The target is a cysteine rich repeat-containing protein from Gammaproteobacteria, and the chain used here may be only one domain of it. The binder is a helical minibinder of 94 residues. Both chains are numbered sequentially as shown.

Target sequence: MQLAKTATKILCTSLLSFGLIACSGHDPVPESKCGEVVKHAQKVLGAMAPSAGELMSQCKAADDSARGCVMAATKKGALAQCL

Starting binder sequence: NNKIKIMRMKKKMKKMRKKMKKLHKKLMRMIKKVPPGDPEKLSDLIELLMALMNLSKELDEFDASIEELPDAEKELKSLERQLKLMEMMAANMN

Backbone model:
């Protein structure tokens, strides 16, 4: 569950009236921050993580929204669906 | 040449579905082999299997609307990246 209950900050209609909210994947992250994105992906994926080079390649190929999705992800399955 | 682009994308989707079927079988085998003392590995593999099933659903929805999408090639590349990542994640759990 990735939402802190600060419901007044982010209201996405579909969200998340079912659960706790962060707008997953909608805060864009520029390609220049791929170093941070790869580091976060390695932390979340743990033993499943591909090489840093492959994660960097995936990060650069993605758009800003996909990188934001990765940064918001705390679960392996969710992160895998971001890119 | 919109027709040619759509046909190329449909050929790619057929290849993706074949890879997804193989990965699904691989994940099921890995889940069956997880020892009782490793619930974290089991949880990880189930999460990946669920993500793969969602990717399969998204690919079917993409296929159904491919002629109406303004940037279908970009969307397909995103789905391809997701599958590649899932394949590598599964390989690292072997």
């Amino acid at each position: 569950m990735q939402l802190a209950k600060t419901a007044t900050k982010i209201l996405c209609t579909s969200l998340l009236s079912f659960g706790l909210i962060a707008c997953s994947g909608h805060d864009p992250v520029p390609e220049s921050k791929c170093g941070e994105v790869v580091k976060h992906a390695q932390k979340v994926l743990g033993a499943m993580a591909p090489s840093a080079g492959e994660l960097m390649s995936q990060c650069k190929a993605a758009d800003d929204s996909a990188r934001g999705c990765v940064m918001a992800a705390t679960k392996k399955g969710a992160l895998a669906q971001c890119l | 040449n919109n027709k040619i682009k759509i046909m190329r994308m449909k050929k790619k989707m057929k290849k993706m579905r074949k890879k997804m079927k193989k990965l699904h079988k691989k994940l099921m085998r890995m889940i069956k082999k997880v020892p009782p003392g490793d619930p974290e590995k089991l949880s990880d593999l189930i999460e990946l299997l669920m993500a793969l099933m969602n990717l399969s659903k998204e690919l079917d929805e993409f296929d159904a609307s491919i002629e109406e999408l303004p940037d279908a090639e970009k969307e397909l590349k995103s789905l391809e990246r997701q599958l590649k990542l899932m394949e590598m994640m599964a390989a690292n759990m072997n």

The binding effects described here, like the structures, come from computation; nothing was measured in a laboratory.

The site on the target combines helical stretches with the loops beside them. One part is mostly nonpolar: Leu45, Ala47, Met48, Ala49, Pro50 and Ala80. Around it sit charged residues, with Lys75 and Lys76 positive and Glu54 and Asp63 negative. The chain's last residues, Gln81 to Leu83, also belong to the site, and they offer backbone groups for hydrogen bonding.

The starting binder meets this surface with its second and third helices. On helix 2, Asp44 and Glu47 face the target's lysine end. On helix 3, Lys74 and Lys84 pair with the target's Asp63 and Glu54, while Leu85, Met86, Met88, Met89 and Met93 cover nonpolar ground.

## E47Q, A51G and Q82W

The first candidate makes three changes. In the starting binder, Glu47 on helix 2 hydrogen-bonds to the target's backbone at Lys76 and Gly77, and Ala51, one turn along, rests against Gly77 and Gln81. On helix 3, Gln82 hydrogen-bonds to the backbone of the target's Gln81 and touches Gln81 and Leu83.

The binder is changed by E47Q, A51G and Q82W together. What follows for binding is a severe predicted impairment, so the starting binder remains the working design. The model cannot place this candidate on the target with confidence, so there are no reliable new contacts to read. Nor can the loss be pinned on any one of the three.

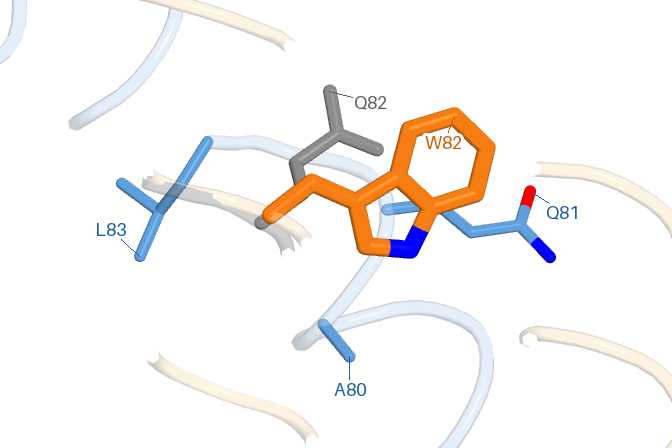
Close-up of Q82W, with the old side chain in gray, the new one in orange and the target's Ala80, Gln81 and Leu83 in blue. The close-ups each come from a single predicted structure, whose polar contacts are dashed; the text counts only contacts that most of the models share.

## M93A

Met93 lies near the end of helix 3, where its long, flexible side chain sits against the target's Met48. The change to alanine trims it to a single methyl group.

If the binder is given M93A, it will likely bind the target better, according to the prediction. The change is carried forward. Ala93 still touches the target's Met48, while two contacts elsewhere fade: the binder's Leu48 with Met48, and Lys74 with Asp63. The contact list gets shorter, so it does not explain the gain. A small nonpolar residue may simply be easier to accommodate here.

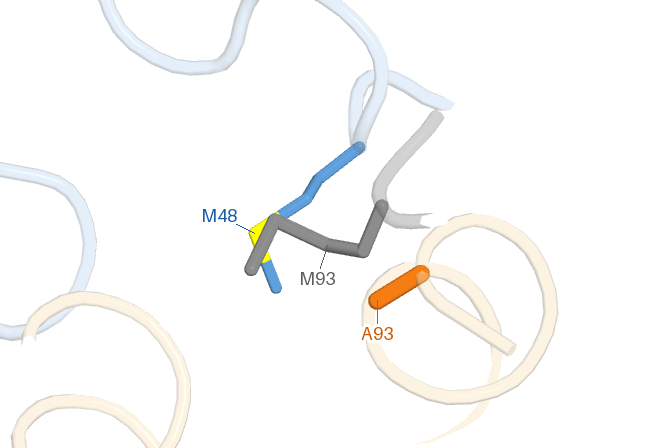
Close-up of M93A beside the target's Met48.

## R81F, K84R and L85Y

These three changes sit close together on helix 3. In the working design, Arg81 contacts the target's Gln58 and Ala61, and its own backbone hydrogen-bonds to Gln58. Lys84 forms a salt bridge with Glu54, and Leu85 nestles against Pro50 and Ala80.

The R81F, K84R and L85Y substitutions together greatly reduce predicted affinity for the target, and the working design stands. Phe81 keeps only a faint contact with Gln58. Arg84 retains the salt bridge to Glu54, and Tyr85 reaches Pro50, Leu55, Gln58 and Leu83 but gives up Ala80. One possible reason is that phenylalanine, aromatic and uncharged, is a poor stand-in for arginine, though the trio does not isolate it.

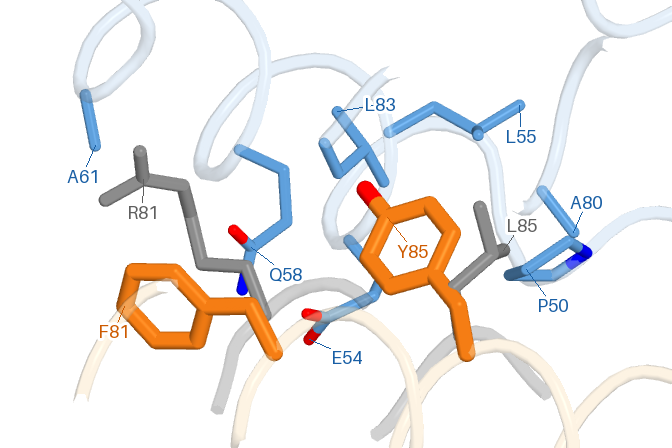
Close-up of R81F and L85Y with the target's Pro50, Glu54, Leu55, Gln58, Ala61, Ala80 and Leu83.

## E58K, D60A and K74Y

Glu58 and Asp60, late in helix 2, have no lasting contact with the target. Lys74, early in helix 3, only grazes the target's Asp63. This candidate replaces all three.

Provided E58K, D60A and K74Y are present, the binder's hold on the target will tighten, the model predicts. All three changes are carried forward. Tyr74 now lies against Ala62 and Asp63, and hydrogen-bonds to both the side chain and the backbone of Asp63. Lys58 makes only a slight contact with Gln81, and Ala60 makes none. Arg81 also regains a hydrogen bond to the backbone of Leu83. Tyrosine's ring and hydroxyl let it both pack and hydrogen-bond, which plausibly helps, but the three changes were not separated.

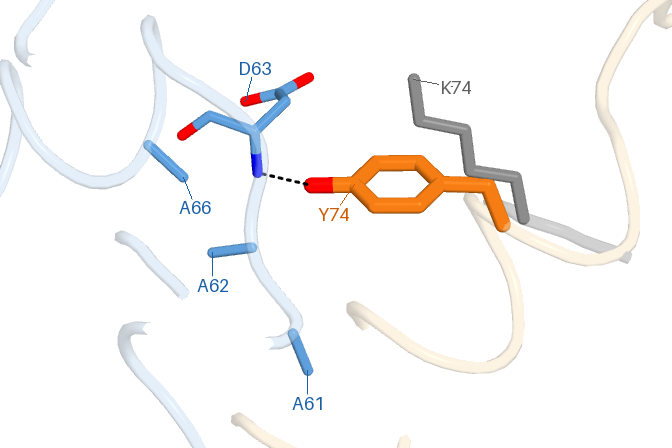
Close-up of K74Y with the target's Ala61, Ala62, Asp63 and Ala66.

## S78G

Ser78 sits one helical turn after Tyr74. Its side chain hydrogen-bonds to the backbone of the target's Leu83, the last residue of the chain.

The binder is changed by S78G alone. What follows for binding is a predicted impairment, and the working design is kept. Gly78 has no side chain to make that hydrogen bond and merely brushes Leu83. Arg81 loses its own contacts with Leu83, and Tyr74 no longer rests against Asp63. The likely reason is the missing hydroxyl, perhaps compounded by glycine's tendency to loosen a helix.

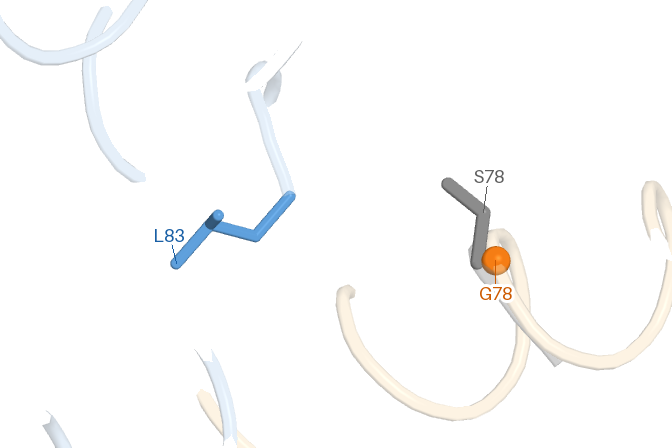
Close-up of S78G beside the target's Leu83.

## Q82M, L85Q and M88A

In the working design, Gln82 touches the target's Gln81, Leu85 sits on Pro50 and Ala80, and Met88 covers Pro50 and Glu54. This candidate makes position 82 nonpolar, position 85 polar and position 88 small.

If the binder is given Q82M, L85Q and M88A, it will likely bind the target much worse, by the model's estimate. The working design does not change. Met82 still meets Gln81, but Gln85 leaves Pro50 and Ala80 for Gln58, and Ala88 keeps only Pro50. Ser78 and Arg81 lose contacts with Leu83, and Lys84 no longer packs against Glu54. A polar residue at 85 suits nonpolar Pro50 and Ala80 less well, which may contribute, but the shares cannot be divided.

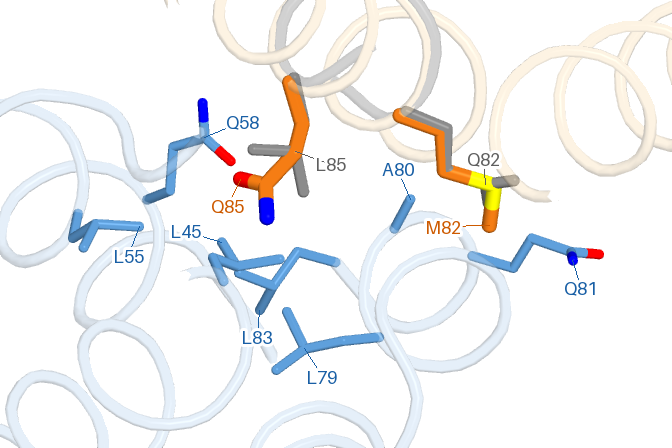
Close-up of Q82M and L85Q, with the old binder laid onto the new pose and the target's Leu45, Leu55, Gln58, Leu79, Ala80, Gln81 and Leu83 shown.

## E47N, Q82A and K84M

Glu47 here contacts the target's Lys75 and hydrogen-bonds to the backbone of Lys76 and Gly77. Gln82 touches Gln81, and Lys84 pairs with Glu54. Each is replaced by an uncharged residue.

The E47N, Q82A and K84M substitutions together sharply reduce predicted affinity for the target, and the working design carries on. Asn47 keeps a hydrogen bond to the backbone of Gly77 only. Ala82 lightly touches Ala80 and Leu83, Met84 grazes Gln58, and Arg81 loses part of its grip on Gln58 and Leu83. Asparagine is shorter than glutamate and lacks its charge, a plausible handicap beside lysines, but the result belongs to the whole set.

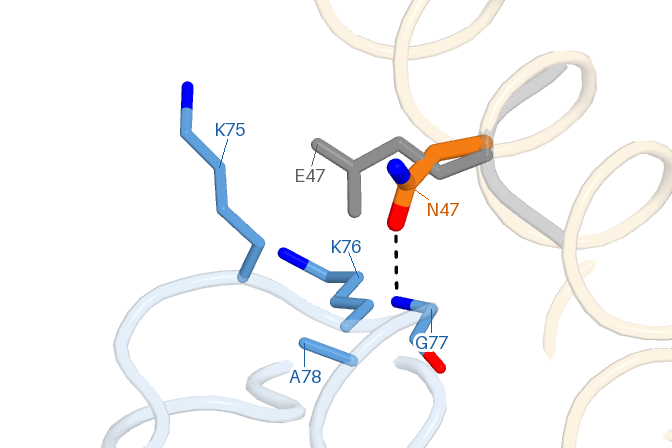
Close-up of E47N, with the old binder laid onto the new pose and the target's Lys75, Lys76, Gly77 and Ala78 shown.

## K84P

Lys84 sits within helix 3, packed against the target's Glu54 and joined to it by a salt bridge. The single change puts proline there.

Provided K84P is present, the binder's hold on the target will loosen greatly, the model predicts, so the working design is retained. Pro84 has only a glancing contact with Gln58. Contacts also vanish at a distance: Glu47 with Lys75, the hydrogen bond from Tyr74 to the backbone of Asp63, and the one from Arg81's backbone to Gln58. Proline tends to disrupt helices, and that is the likeliest cause of such widespread losses.

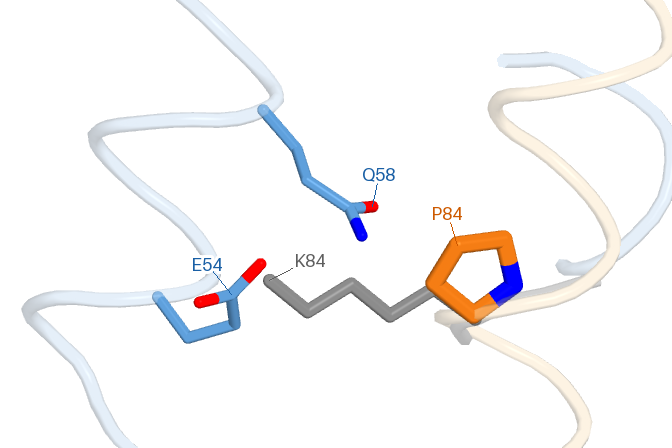
Close-up of K84P with the target's Glu54 and Gln58.

## D44N

Asp44, on helix 2, touches the target's Met48 and Lys76 and forms a salt bridge with Lys76. Asparagine is nearly the same size but carries no charge.

The binder is changed by D44N. What follows for binding is no net effect, as far as the prediction can tell, and the working design keeps its aspartate. Asn44 still touches Met48 and Lys76, though without the salt bridge, and Glu47 loses its contact with Lys75. The similar size of the two residues may be why the swap is tolerated.

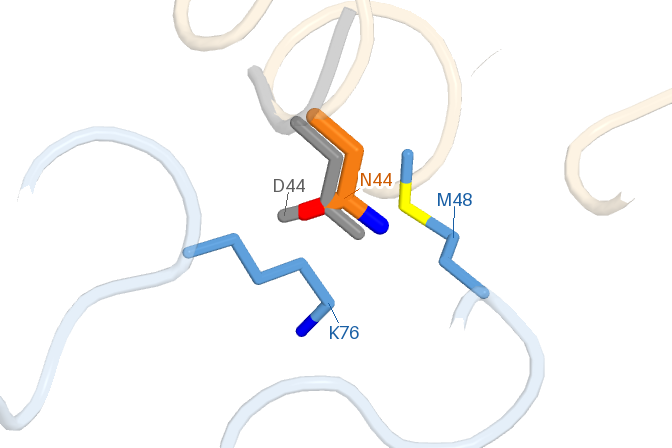
Close-up of D44N with the target's Met48 and Lys76.

## E47T, N54R and K84N

Glu47 again starts from Lys75 and the backbone of Lys76 and Gly77. Asn54, two turns along helix 2, hydrogen-bonds to the target's Gln81, and Lys84 pairs with Glu54.

If the binder is given E47T, N54R and K84N, it will likely bind the target far worse, the model suggests. The working design is unaltered. Thr47, Arg54 and Asn84 make only weak contacts, with Lys76 and Gly77, Gln81, and Gln58 respectively. Ala51 loses Gly77 and Gln81, and Tyr74 loses a hydrogen bond. New contacts from Leu48, Gln82 and Met88 do not compensate. Threonine is shorter than glutamate and uncharged, which may matter, but no single change can be blamed.

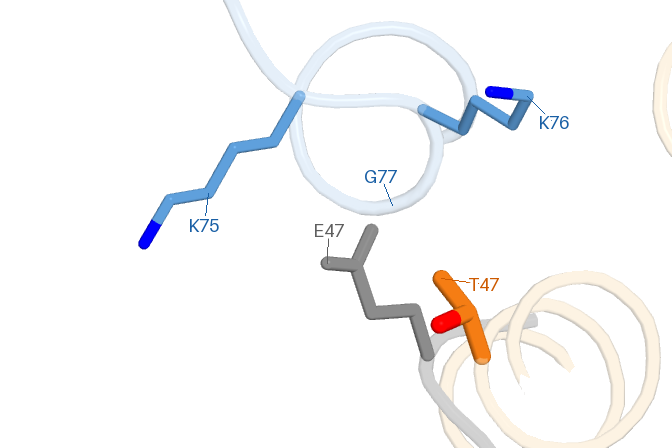
Close-up of E47T with the target's Lys75, Lys76 and Gly77.

## A93R

Ala93, now part of the working design, touches the target's Met48. Arginine is far longer and brings a positive charge.

The A93R substitution reduces affinity for the target in the model, so alanine stays. Arg93 actually touches more of the target, reaching Ala47 as well as Met48, and the binder's Leu48 regains Met48, while Glu47 loses Lys75. The contacts alone do not account for the drop. A charged side chain against nonpolar Ala47 and Met48 is a plausible cost.

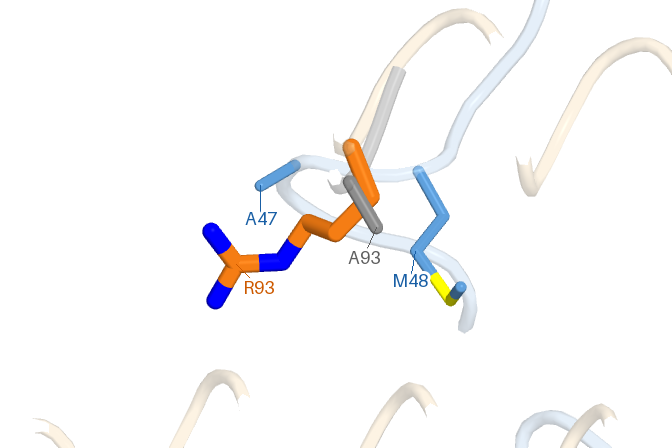
Close-up of A93R with the target's Ala47 and Met48.

## Q82W

This candidate tests tryptophan at 82 by itself. In the working design, Gln82 rests against the target's Gln81.

Provided Q82W is present, the binder's hold on the target will loosen badly, by prediction, and glutamine is kept. Trp82 touches both Gln81 and Leu83 and hydrogen-bonds to the backbone of Gln81. Meanwhile, Arg81 loses its packing on Gln58, and Lys84 loses its packing on Glu54. Tryptophan's bulk may disturb these neighbors. The result also suggests that Q82W could have done much of the harm in the earlier trio, although the background there was different.

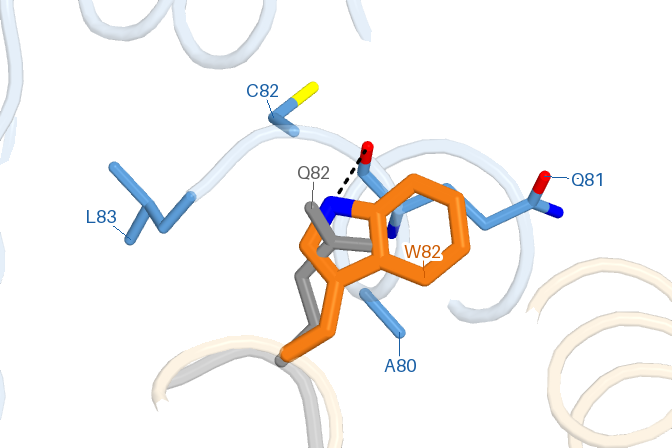
Close-up of Q82W in the working design, with the target's Ala80, Gln81, Cys82 and Leu83.

## A51P, K58E and R81M

Ala51 contacts the target's Gly77 and Gln81, and Lys58 only grazes Gln81. Arg81 does much more: it lies against Gln58, Ala61 and Leu83, its side chain hydrogen-bonds to the backbone of Leu83, and its backbone hydrogen-bonds to Gln58.

The binder is changed by A51P, K58E and R81M. What follows for binding is a heavy predicted impairment, leaving the working design in place. Pro51 keeps its contacts, Glu58 has none, and Met81 holds Ala61 and Leu83 but loses Gln58 and both hydrogen bonds. Proline within a helix and methionine's inability to hydrogen-bond like arginine are both reasonable suspects, and this candidate cannot separate them.

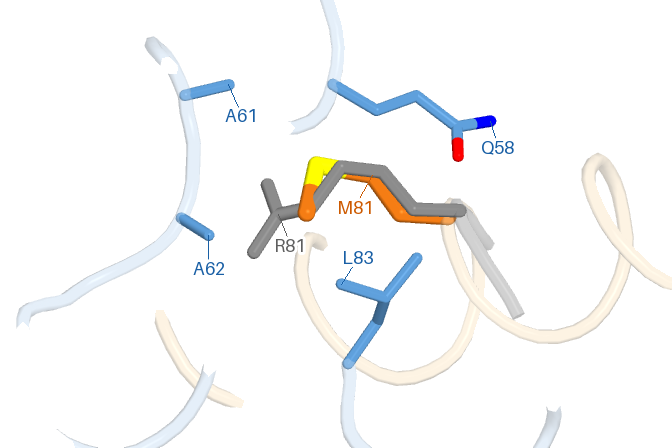
Close-up of R81M with the target's Gln58, Ala61, Ala62 and Leu83.

## R81Q

Here Arg81 is changed alone, starting from the same contacts with Gln58, Ala61 and Leu83. Glutamine is polar too, but shorter and uncharged.

If the binder is given R81Q, it will likely bind the target worse, the prediction says, and arginine remains. Gln81 has only a faint contact with Gln58. Both hydrogen bonds are gone, as is the contact between Lys84 and Glu54 that relied on packing. Arginine's greater length probably matters, since a polar replacement does not preserve its contacts.

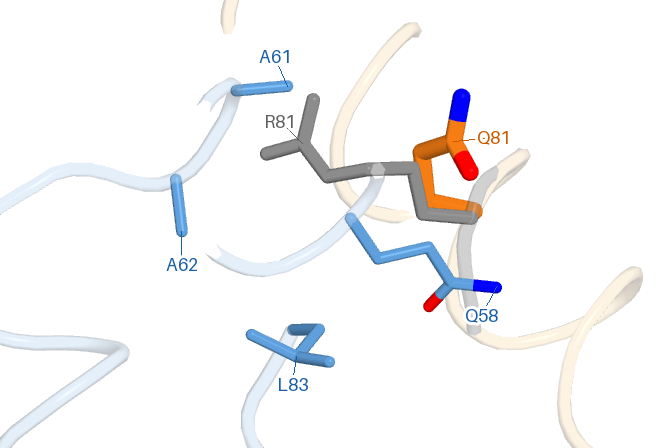
Close-up of R81Q with the target's Gln58, Ala61, Ala62 and Leu83.

## K84S

Lys84 packs against the target's Glu54 and forms a salt bridge with it. Serine is small and uncharged, so this change removes the charge pair without introducing proline.

The K84S substitution is neutral with respect to predicted affinity for the target, and the working design keeps its lysine. Ser84 makes only light contact with Glu54 and Gln58. The salt bridge therefore seems to add little overall, perhaps because it is offset by the cost of stripping water from two charged groups.

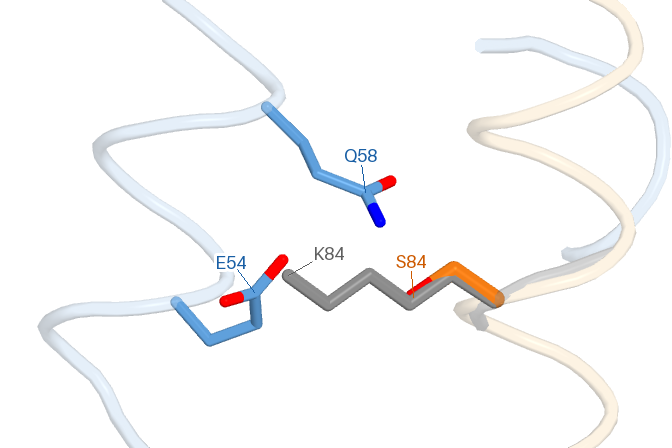
Close-up of K84S with the target's Glu54 and Gln58.

## D44K

Asp44 returns, with its salt bridge to the target's Lys76 and its contact with Met48. This time the charge is reversed rather than removed.

Provided D44K is present, the binder's hold on the target will loosen drastically, the model predicts, and aspartate stays. Lys44 still touches Met48 and Lys76, but now two positive charges sit close together. Their repulsion is the likely reason, especially as uncharged asparagine was tolerated at the same position.

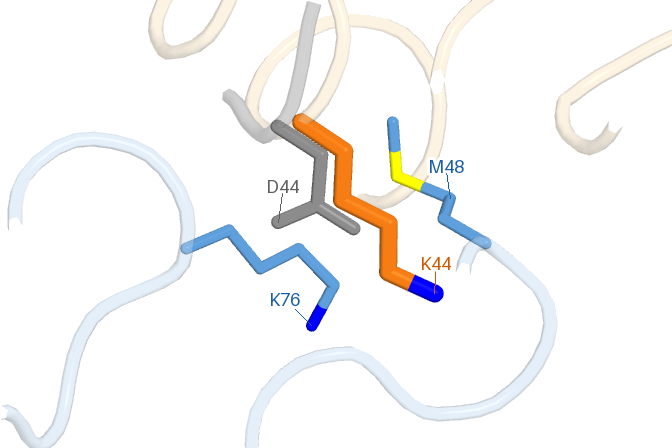
Close-up of D44K with the target's Met48 and Lys76.

## The final design

The best design overall is the one carrying M93A, E58K, D60A and K74Y. It is predicted to bind better than the starting binder, and its modelled interface is confident.

Final binder sequence: NNKIKIMRMKKKMKKMRKKMKKLHKKLMRMIKKVPPGDPEKLSDLIELLMALMNLSKKLAEFDASIEELPDAEYELKSLERQLKLMEMMAANAN

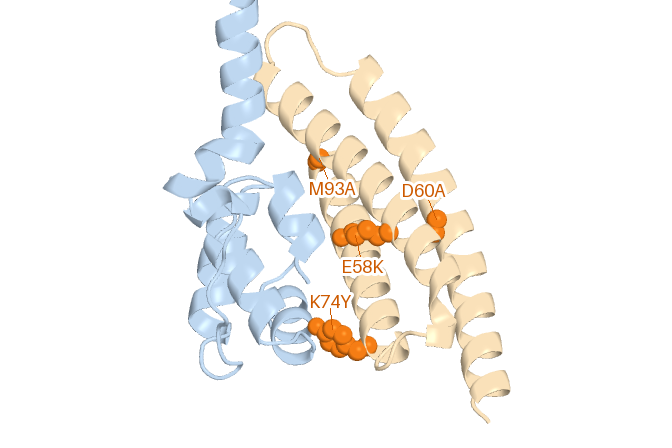
The whole final complex, with the target in pale blue, the binder in pale orange and the side chains that differ from the start as orange spheres.

## What this target wants from a binder

The predictions favor a small nonpolar residue at binder position 93, against the target's Met48: alanine does better there than either methionine or arginine. At 81 they favor arginine, which reaches Gln58, Ala61 and Leu83; glutamine alone is worse, and phenylalanine and methionine appear only in failing groups. Ser78 earns its place through its hydrogen bond to the backbone of Leu83.

Beside the target's Lys76, position 44 can be acidic or neutral but should not be positive. Position 82 favors glutamine and does not suit tryptophan, even though tryptophan gains contacts. Position 84 tolerates serine, so its salt bridge looks optional, but proline should be avoided there.

Other lessons are less certain. Tyrosine at 74 makes promising contacts with Ala62 and Asp63, but it arrived with two other changes. Glutamate at 47, alanine at 51, asparagine at 54, leucine at 85 and methionine at 88 look worth keeping, yet their replacements were only tried in groups.

The broader lesson is that counting contacts is not enough. Fit, compatible charge and an intact helix seem to matter as much for this target.